# Interface substitutions in a nanobody against an SCP-2 family sterol carrier protein

The binder covers a largely nonpolar patch of its target, an SCP-2 family sterol carrier protein from Marinomonas (possibly one domain of it). A helix supplies exposed methionines, an alanine and a phenylalanine. Beside it lie a strand edge with open backbone groups and the start of a second helix, while an aspartate marks one rim. The binder is a nanobody, a single antibody domain that reaches its target mainly through three loops, CDR1 to CDR3.

Every effect described here rests on a structure prediction model's score for the interface; structures and outcomes alike are computed, not measured.

Target sequence: MSEAKAVFESMLARFDADEADDMEAVFQFDLDDDSNYHLSINEGKCAMAEGEHDDPTVTLSMDLDTLKDVMSGELDGMAAFMQGKIRADGDIMLATKLTQIFPQ

Starting binder sequence: EVQLVESGGGLVRAGGSLRLSCAASLRIPGIIGYMLGWFRQDPGKEREFVAAISADGGSTSYPDSVKGRFTISKDNARNAVYLQMNNLKPEDTAVYYCAVLLVLRRGGLQVTYWGQGTQVTVSS

Co-folded model of the target and the binder:
């Protein structure tokens, strides 16, 4: 199991279905230094898979340390965007909700 | 052309308040998203995140050091972003920079622009 898989499994365990109540989205995570994963949200449920999704709503590029720092609260997610530590393609407004959907 | 002009800085005693303003002119074609924020910097240190707000105003974020004391807001009609700073402490002394992250139609191009900065000094 990759170190990234453990991080995504932790995120999935913390998934807040109430914050994602009417959300239909696919977050593609392209990690610079580990395997890629995507999280698919529909009808208040979230599913995780390794690899590339065919049609992600937003693709987020970062290194694994950035992901860990954001999910731990050490690095603010919006600050990470503004500092260029997270690069987004697609629905960037959706990306700003990441830590609401997957709280610490 | 992107232009950010900060104002509202100054000298204030600890416990006091200041309101910073940033007038933003975003005259660049192809903007499909943006995010506004404030950072601050002491001489010789890296810039520190202070606050951010999404384009629609629905998401805001703050570090623990200012949470509950600082509030970011925006005025869409005036293309302005504000930072209300309450209960100021000497450690809040810094140059405060307005920032805008632009996302352009050209496939994921993401650029952050910075203002010139405004000095905030909090005396004990």
């Amino acid at each position: 199991m990759s170190e990234a898989k453990a991080v995504f499994e932790s995120m999935l365990a913390r998934f807040d279905a109430d914050e994602a109540d009417d959300m239909e989205a696919v977050f593609q995570f392209d990690l610079d230094d580990d395997s890629n994963y995507h999280l698919s949200i529909n009808e208040g449920k979230c599913a995780m898979a390794e690899g590339e999704h065919d049609d992600p709503t937003v693709t987020l590029s970062m290194d694994l340390d950035t992901l860990k720092d954001v999910m731990s609260g050490e690095l603010d997610g919006m600050a990470a965007f503004m500092q260029g530590k997270i690069r987004a393609d697609g629905d960037i407004m959706l990306a700003t909700k990441l830590t609401q959907i997957f709280p610490q | 052309e992107v232009q950010l002009v900060e104002s509202g800085g100054g000298l204030v005693r600890a416990g006091g308040s200041l309101r910073l303003s940033c007038a933003a002119s975003l005259r660049i074609p192809g903007i499909i998203g943006y995010m506004l924020g404030w950072f601050r910097q002491d001489p010789g240190k890296e810039r520190e995140f202070v606050a951010a707000i999404s384009a629609d105003g629905g998401s805001t974020s703050y570090p623990d050091s200012v949470k509950g004391r600082f509030t970011i807001s925006k005025d869409n009609a005036r293309n302005a972003v504000y930072l209300q700073m309450n209960n100021l402490k000497p450690e809040d002394t810094a140059v405060y920079y307005c920032a805008v992250l632009l996302v352009l139609r050209r496939g994921g191009l993401q650029v952050t622009y910075w203002g010139q900065g405004t000095q905030v000094t909090v005396s004990s």

Numbering runs sequentially along each chain and follows no antibody scheme. In the starting model, binder M35 (CDR1) rests against target M78, F81 and M82, and L101 (CDR3) covers F81 and M82. V103 (CDR3) meets I92, while S54 and D56 (CDR2) lie against M93. Three side chains add hydrogen bonds: S61 (CDR2) to D76, Q110 (CDR3) to the backbone of F81, I86 and A88, and T112 (CDR3) to the backbone of M82. Framework residues F39 and F49 cover the edge near D76, A79, M82 and Q83.

Each variant below is built on the best design so far and compared with it.

## M35->I + G37->A + V100->K

With M35->I + G37->A + V100->K in place, binding to the target is predicted to be weaker than for the best design so far, which stays unchanged. M35 fills a nonpolar site in CDR1; G37 (CDR1) and V100 (CDR3) only graze target M82. The model finds no reliable placement for the variant, so its new contacts cannot be read. A plausible factor is K100, which brings a charge beside a nonpolar methionine.

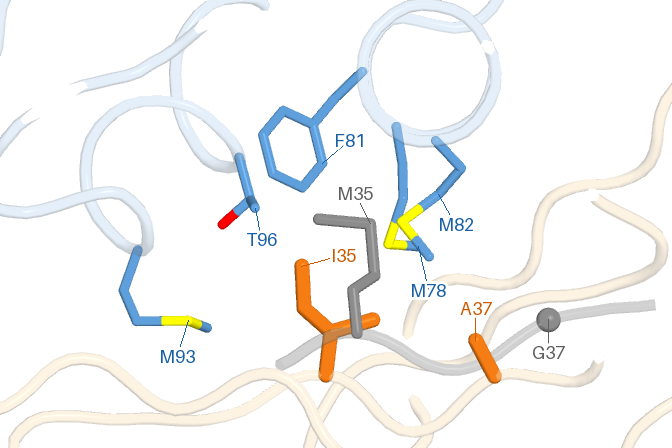
Close-up of binder M35->I and G37->A near target M78, F81, M82, M93 and T96, with the old side chains gray, the new ones orange and the target's residues blue. In every panel, a dashed line is a polar contact in that particular model; some don't hold up in repeat predictions, and the text doesn't count them.

## M35->W + G37->D + L101->F

Computed standing of M35->W + G37->D + L101->F against the best design so far: it underperforms by a large margin, and nothing is carried forward. M35 and L101 both cover target F81 and M82, and G37 sits lightly by M82. No dependable pose emerges. The added bulk of two aromatic rings may be too much for this surface, but the three substitutions cannot be separated.

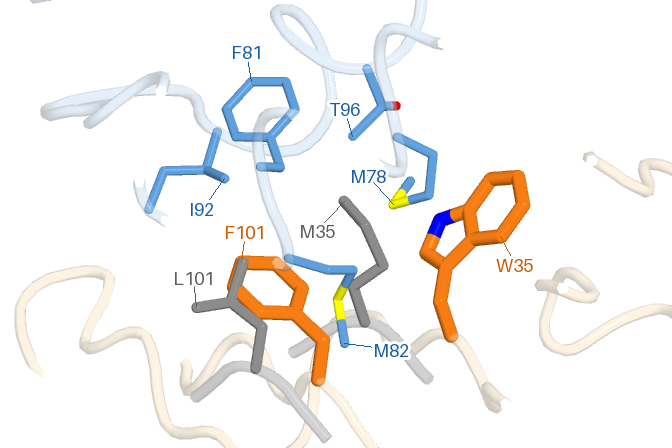
Close-up of binder M35->W and L101->F near target M78, F81, M82, I92 and T96.

## S54->T + R106->S + Q110->N

Predicted binding after S54->T + R106->S + Q110->N is on par with that of the best design so far, which is kept. N110 retains the hydrogen bonds of Q110 to the backbone of target F81, I86 and A88, presumably because asparagine carries the same amide group on a shorter side chain. T54 gives up the contact with M93 and only brushes M78. Position 106, in CDR3, has no lasting target contact before or after.

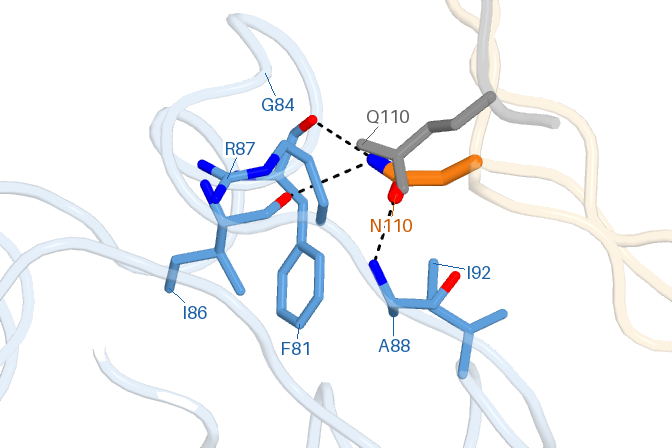
Close-up of binder Q110->N near target F81, G84, I86, R87, A88 and I92.

## A99->W + Q110->V

The pair A99->W + Q110->V seems to diminish affinity strongly, as predicted, and the best design so far stands. A99 (CDR3) lies lightly against target M82, and Q110 bonds to the backbone of F81, I86 and A88. The variant has no trustworthy pose. Valine's side chain cannot form hydrogen bonds, so the loss of that amide is a likely contributor, alongside the much larger residue at 99.

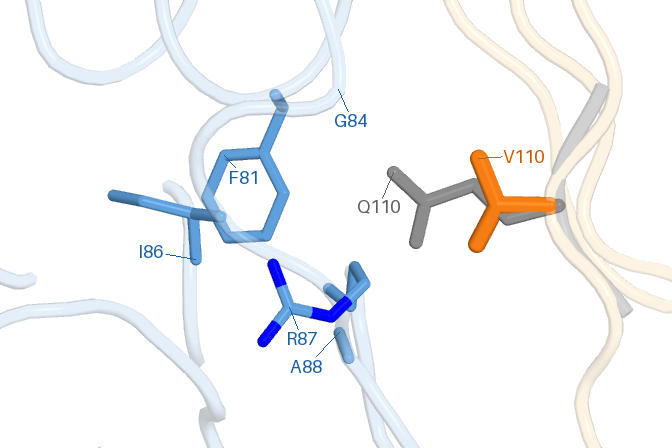
Close-up of binder Q110->V, laid onto the earlier design's pose, near target F81, G84, I86, R87 and A88.

## A52->E + S59->T + L101->F

Summed up in a word, A52->E + S59->T + L101->F is predicted to be worse, and by a large margin; the best design so far remains. A52 (CDR2) sits on target M78, S59 (CDR2) lightly touches M78, T96 and Q100, and L101 covers F81 and M82. The model cannot place the variant with confidence. E52 would set a negative charge against a nonpolar methionine, which may be part of the problem.

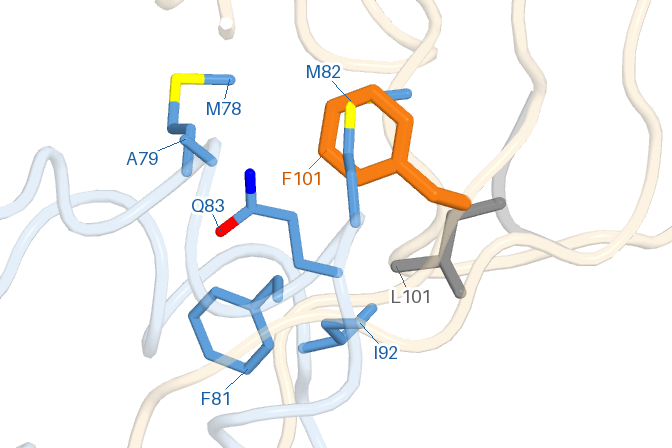
Close-up of binder L101->F, laid onto the earlier design's pose, near target M78, A79, F81, M82, Q83 and I92.

## L36->W + V100->Y

Within the binding region of the binder, L36->W + V100->Y is predicted to disfavor binding to the target, and heavily. Neither substitution is kept. L36 (CDR1) and V100 (CDR3) are both aliphatic and both lie lightly by target M82. No firm pose is available for the variant. Two large aromatic side chains around one methionine may simply crowd it.

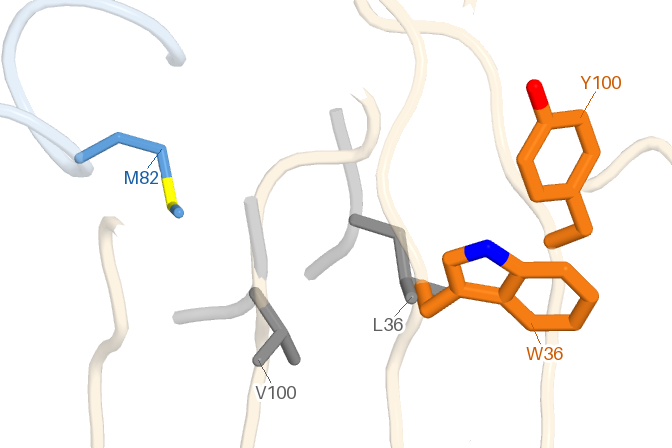
Close-up of binder L36->W and V100->Y near target M82.

## M35->I + V103->I + T112->H

With M35->I + V103->I + T112->H in place, binding is predicted to be about the same as for the best design so far, which is retained. I35 still covers target M78, F81 and M82, I103 still meets I92, and H112 still bonds to the backbone of M82. The likely reason is that each replacement keeps the needed character, nonpolar or hydrogen-bonding. Elsewhere, F49 trades D76 for M82 and Q83, S54 loses M93, and Q110 loses its bond to the F81 backbone.

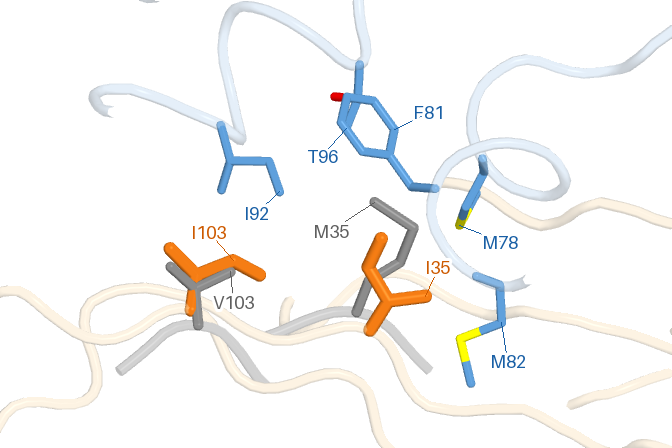
Close-up of binder M35->I and V103->I near target M78, F81, M82, I92 and T96.

## L101->A + G107->L

Computed standing of L101->A + G107->L against the best design so far: it outperforms it, and both substitutions are carried forward. A101 still lies on target F81 and M82 despite its smaller side chain, while L107 (CDR3) gains only a light touch on D89. Around them, S59 now packs against M78, and V103 and Q110 against F81. These added contacts may account for the gain, but the pair leaves open which substitution matters.

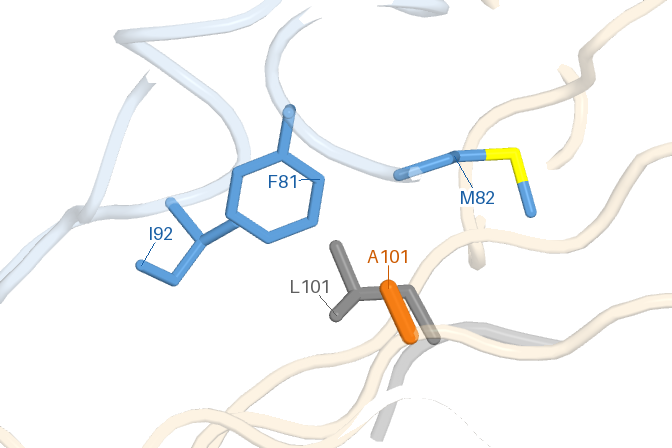
Close-up of binder L101->A near target F81, M82 and I92.

## G37->F + D56->F

Predicted binding after G37->F + D56->F is worse than that of the best design so far, which stays in place. F37 packs against target M78 and M82, where G37 had only grazed M82. F56 loses the contact D56 made with M93. The whole pose shifts: M35 leaves M78, F81 and M82 for I92 and M93, and F39 reaches M78. The large new ring at 37 may be displacing M35 from its site.

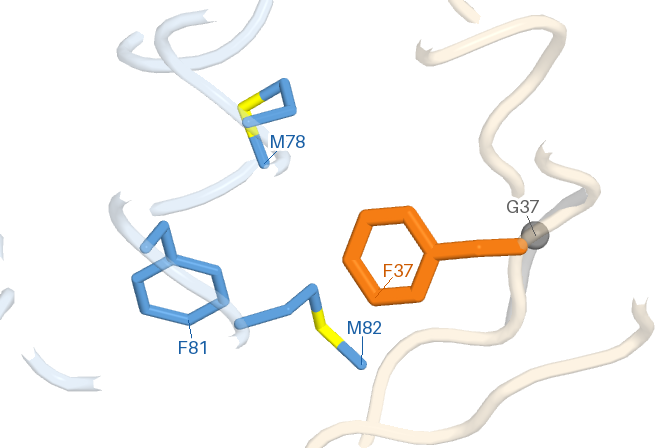
Close-up of binder G37->F near target M78, F81 and M82, with the old binder laid onto the new pose.

## S54->A + A101->R

The pair S54->A + A101->R seems to leave affinity intact, by prediction, and is not carried forward. A54 keeps the contact with target M93. R101 stays on F81 and M82 and adds a hydrogen bond to the backbone of F81. Meanwhile Q110 loses its own bond to that backbone, though it now packs against A88, and this exchange may explain the even result. F49 moves from D76 to M82 and Q83, and A52 leaves M78.

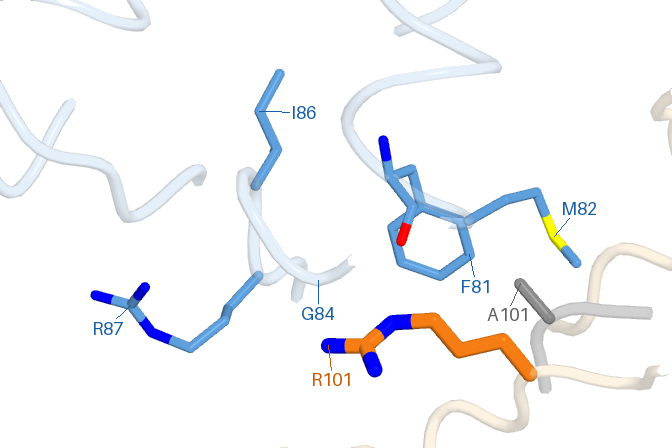
Close-up of binder A101->R near target F81, M82, G84, I86 and R87.

## A101->R + Q110->N

Summed up in a word, A101->R + Q110->N is predicted to be better, and by a large margin. Both substitutions are carried forward. R101 again covers target F81 and M82 and bonds to the F81 backbone. N110 keeps the bond to the A88 backbone and the contact with R87, but gives up F81 and I86. The shorter asparagine may leave the F81 backbone free for the arginine.

Nearby, I32 (CDR1) gains G90 and F49 gains M82 and Q83, while contacts from F49 to D76 and A52 to M78 disappear, as does T112's bond to the M82 backbone. Each substitution has also appeared in a neutral variant with other partners, so the gain may belong to the combination.

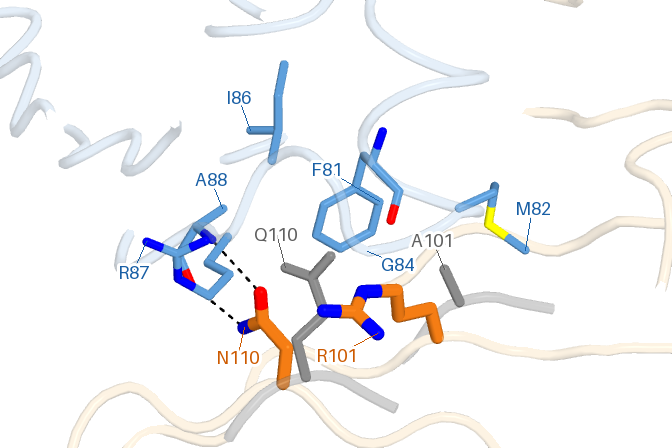
Close-up of binder Q110->N and A101->R near target F81, M82, G84, I86, R87 and A88.

## I53->E + V103->T

Within the binding region, I53->E + V103->T is predicted to disfavor binding to the target, and the best design so far is kept. E53 (CDR2) brushes target M78 much as I53 did. V103 packs firmly on F81, A88 and I92, whereas T103 makes only light contacts there and with D89 and G90. Threonine's more polar side chain probably suits this nonpolar pocket less well, though E53 may also contribute.

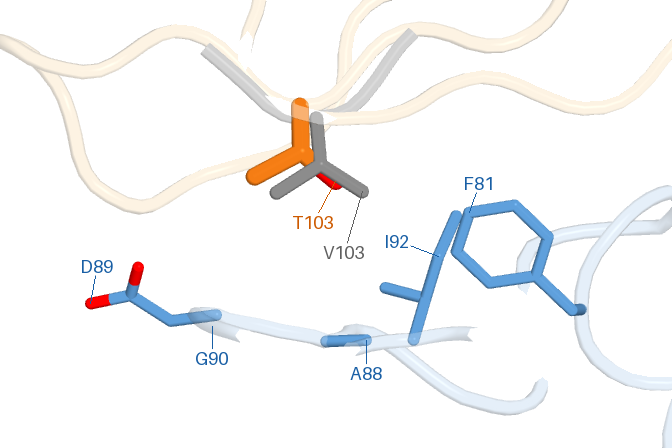
Close-up of binder V103->T near target F81, A88, D89, G90 and I92.

## S54->A + R106->L

With S54->A + R106->L in place, binding is predicted to be about the same as for the best design so far, and neither substitution is retained. A54 holds the contact with target M93 that S54 made, so the serine's hydroxyl seems dispensable. Position 106 has no lasting target contact with either residue.

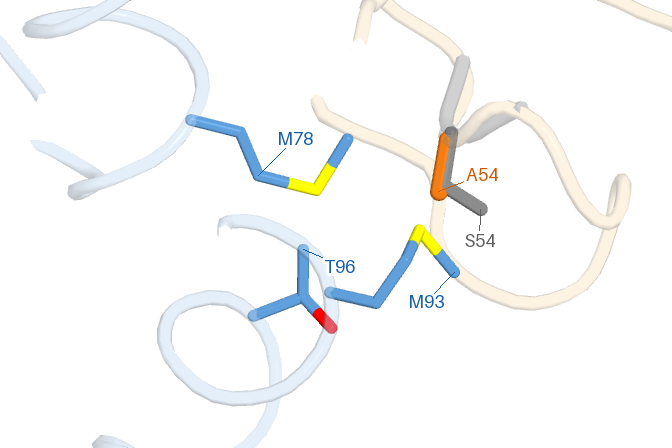
Close-up of binder S54->A near target M78, M93 and T96.

## R106->L + L107->G

Computed standing of R106->L + L107->G against the best design so far: it matches it, and the design is left as it was. Both positions lie in a part of CDR3 that has no lasting hold on the target. G107 now lightly touches target D89, and L106 touches nothing. With so little contact at stake, a neutral result is unsurprising.

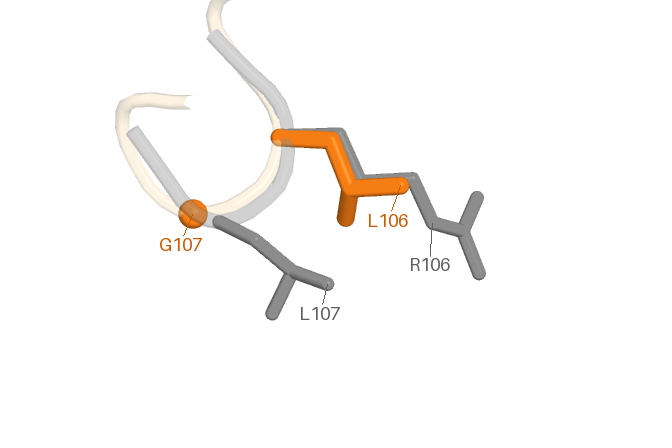
Close-up of binder L107->G and R106->L, with no target residue close enough to be drawn.

## L107->G + G108->R + L109->P

Predicted binding after L107->G + G108->R + L109->P is better than that of the best design so far, and all three substitutions are carried forward. The backbone of G107 now forms a hydrogen bond to target D89, which may support the gain. R108 loses the light touch G108 had on D89, P109 has no lasting contact, and I32 lets go of G90. L107->G did not bring this bond in the preceding variant, so its new neighbours may matter, but their roles are not isolated.

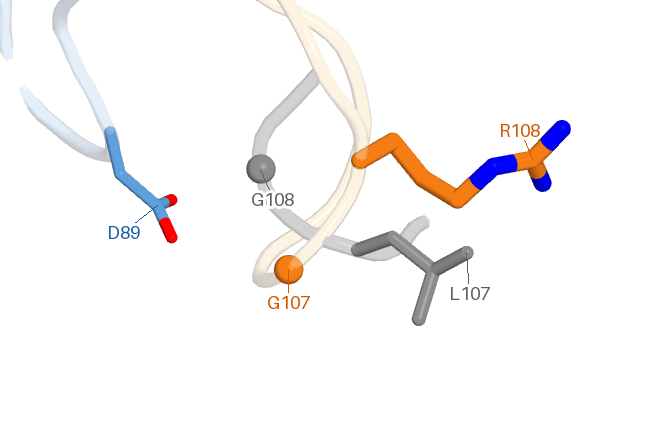
Close-up of binder L107->G and G108->R near target D89.

## M35->Y + R106->K

The pair M35->Y + R106->K seems to leave affinity intact, as predicted, and is not adopted. Y35 keeps target M78, F81 and I92, adds M82 and T96, and bonds to the backbone of I92. K106 retains only a light touch on D89, where R106 also brushed D55 and P56. V103 gains D89. The contacts do not show why the richer set at 35 brings no predicted improvement.

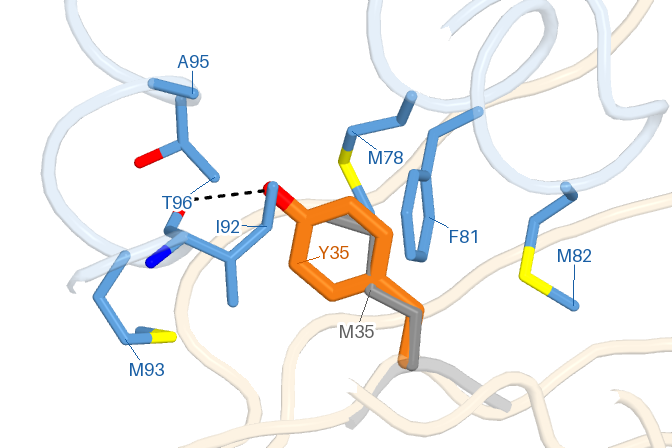
Close-up of binder M35->Y near target M78, F81, M82, I92, M93, A95 and T96.

## S61->D + N110->R

Summed up in a word, S61->D + N110->R is predicted to be worse, and by a large margin; the best design so far is unchanged. S61 hydrogen-bonds to target D76 and rests on M78. N110 packs against F81 and bonds to the A88 backbone. The variant yields no reliable pose. D61 would place a second negative charge beside D76, so repulsion is a reasonable suspect, but R110 could be equally to blame.

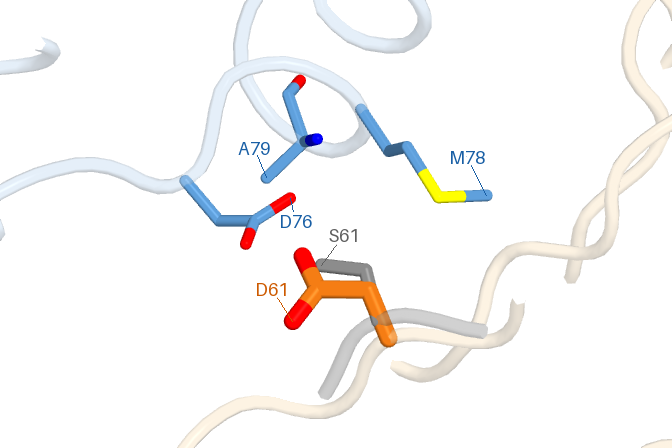
Close-up of binder S61->D near target D76, M78 and A79.

## S59->F + T60->S + R101->N

Within the binding region, S59->F + T60->S + R101->N is predicted to disfavor binding to the target, and strongly. None of the three is kept. F59 leaves target M78 for T96, K97 and Q100, while S60 (CDR2) brushes M78 as T60 did. N101 keeps the hydrogen bond to the F81 backbone but packs only on M82. Its shorter side chain may cover too little of F81, which V103 also leaves. F49 exchanges M82 and Q83 for D76, M35 gains T96 and A52 gains M78, without rescuing the prediction.

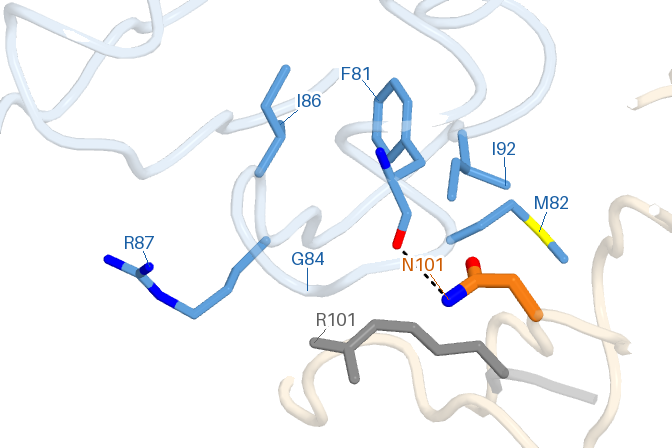
Close-up of binder R101->N near target F81, M82, G84, I86, R87 and I92.

## A99->F + V103->T + N110->W

With A99->F + V103->T + N110->W in place, binding is predicted to be far weaker than for the best design so far, which therefore stands. A99 lies lightly by target M82, V103 packs on F81, A88 and I92, and N110 bonds to the A88 backbone. The model settles on no confident arrangement. Large rings replacing two small side chains may overfill the interface, though T103 could add to the loss.

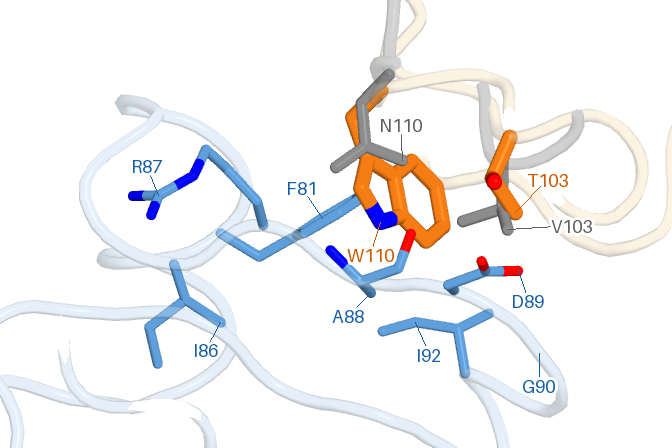
Close-up of binder N110->W and V103->T, laid onto the earlier design's pose, near target F81, I86, R87, A88, D89, G90 and I92.

## The overall best design

The best design overall is the one reached with L107->G + G108->R + L109->P. Relative to the start it carries L101->R + G108->R + L109->P + Q110->N, with position 107 back to its original glycine. Its binding is predicted to be far stronger than that of the starting binder, and its modelled interface is confident.

Final binder sequence: EVQLVESGGGLVRAGGSLRLSCAASLRIPGIIGYMLGWFRQDPGKEREFVAAISADGGSTSYPDSVKGRFTISKDNARNAVYLQMNNLKPEDTAVYYCAVRLVLRRGRPNVTYWGQGTQVTVSS

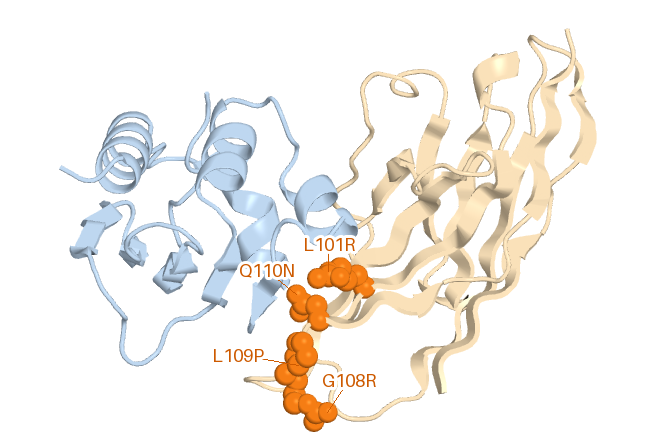
The whole final complex, with the target pale blue, the binder pale orange and the side chains that differ from the start shown as orange spheres.

## What this target wants from a binder

The predictions favor a nonpolar core framed by a few well-placed hydrogen bonds. At 35, a side chain that covers target M78 and F81 is enough: methionine, isoleucine and tyrosine all serve, although isoleucine also appears in one losing set and tryptophan in a poor one. At 103, valine or isoleucine suits the pocket near I92, while both variants with threonine lose.

The backbone of F81 and A88 calls for hydrogen-bonding side chains. Arginine at 101 together with asparagine at 110 is the strongest pairing seen. At 110 an amide, glutamine or asparagine, is favored; valine, arginine and tryptophan all occur in strongly losing variants. At 101, alanine is acceptable, but phenylalanine and asparagine appear only in poor company. Glycine at 107 can offer its backbone to D89, at least alongside R108 and P109.

The predictions advise against bulk at 36, 99 and 100, near M82, and against acids at 52, near M78, and at 61, beside D76. Serine at 59 and 61 is best left alone. Positions 54 and 106 tolerate change and offer little to gain. Most of these cautions come from combined substitutions, so they mark where to be careful rather than proving which single residue is at fault.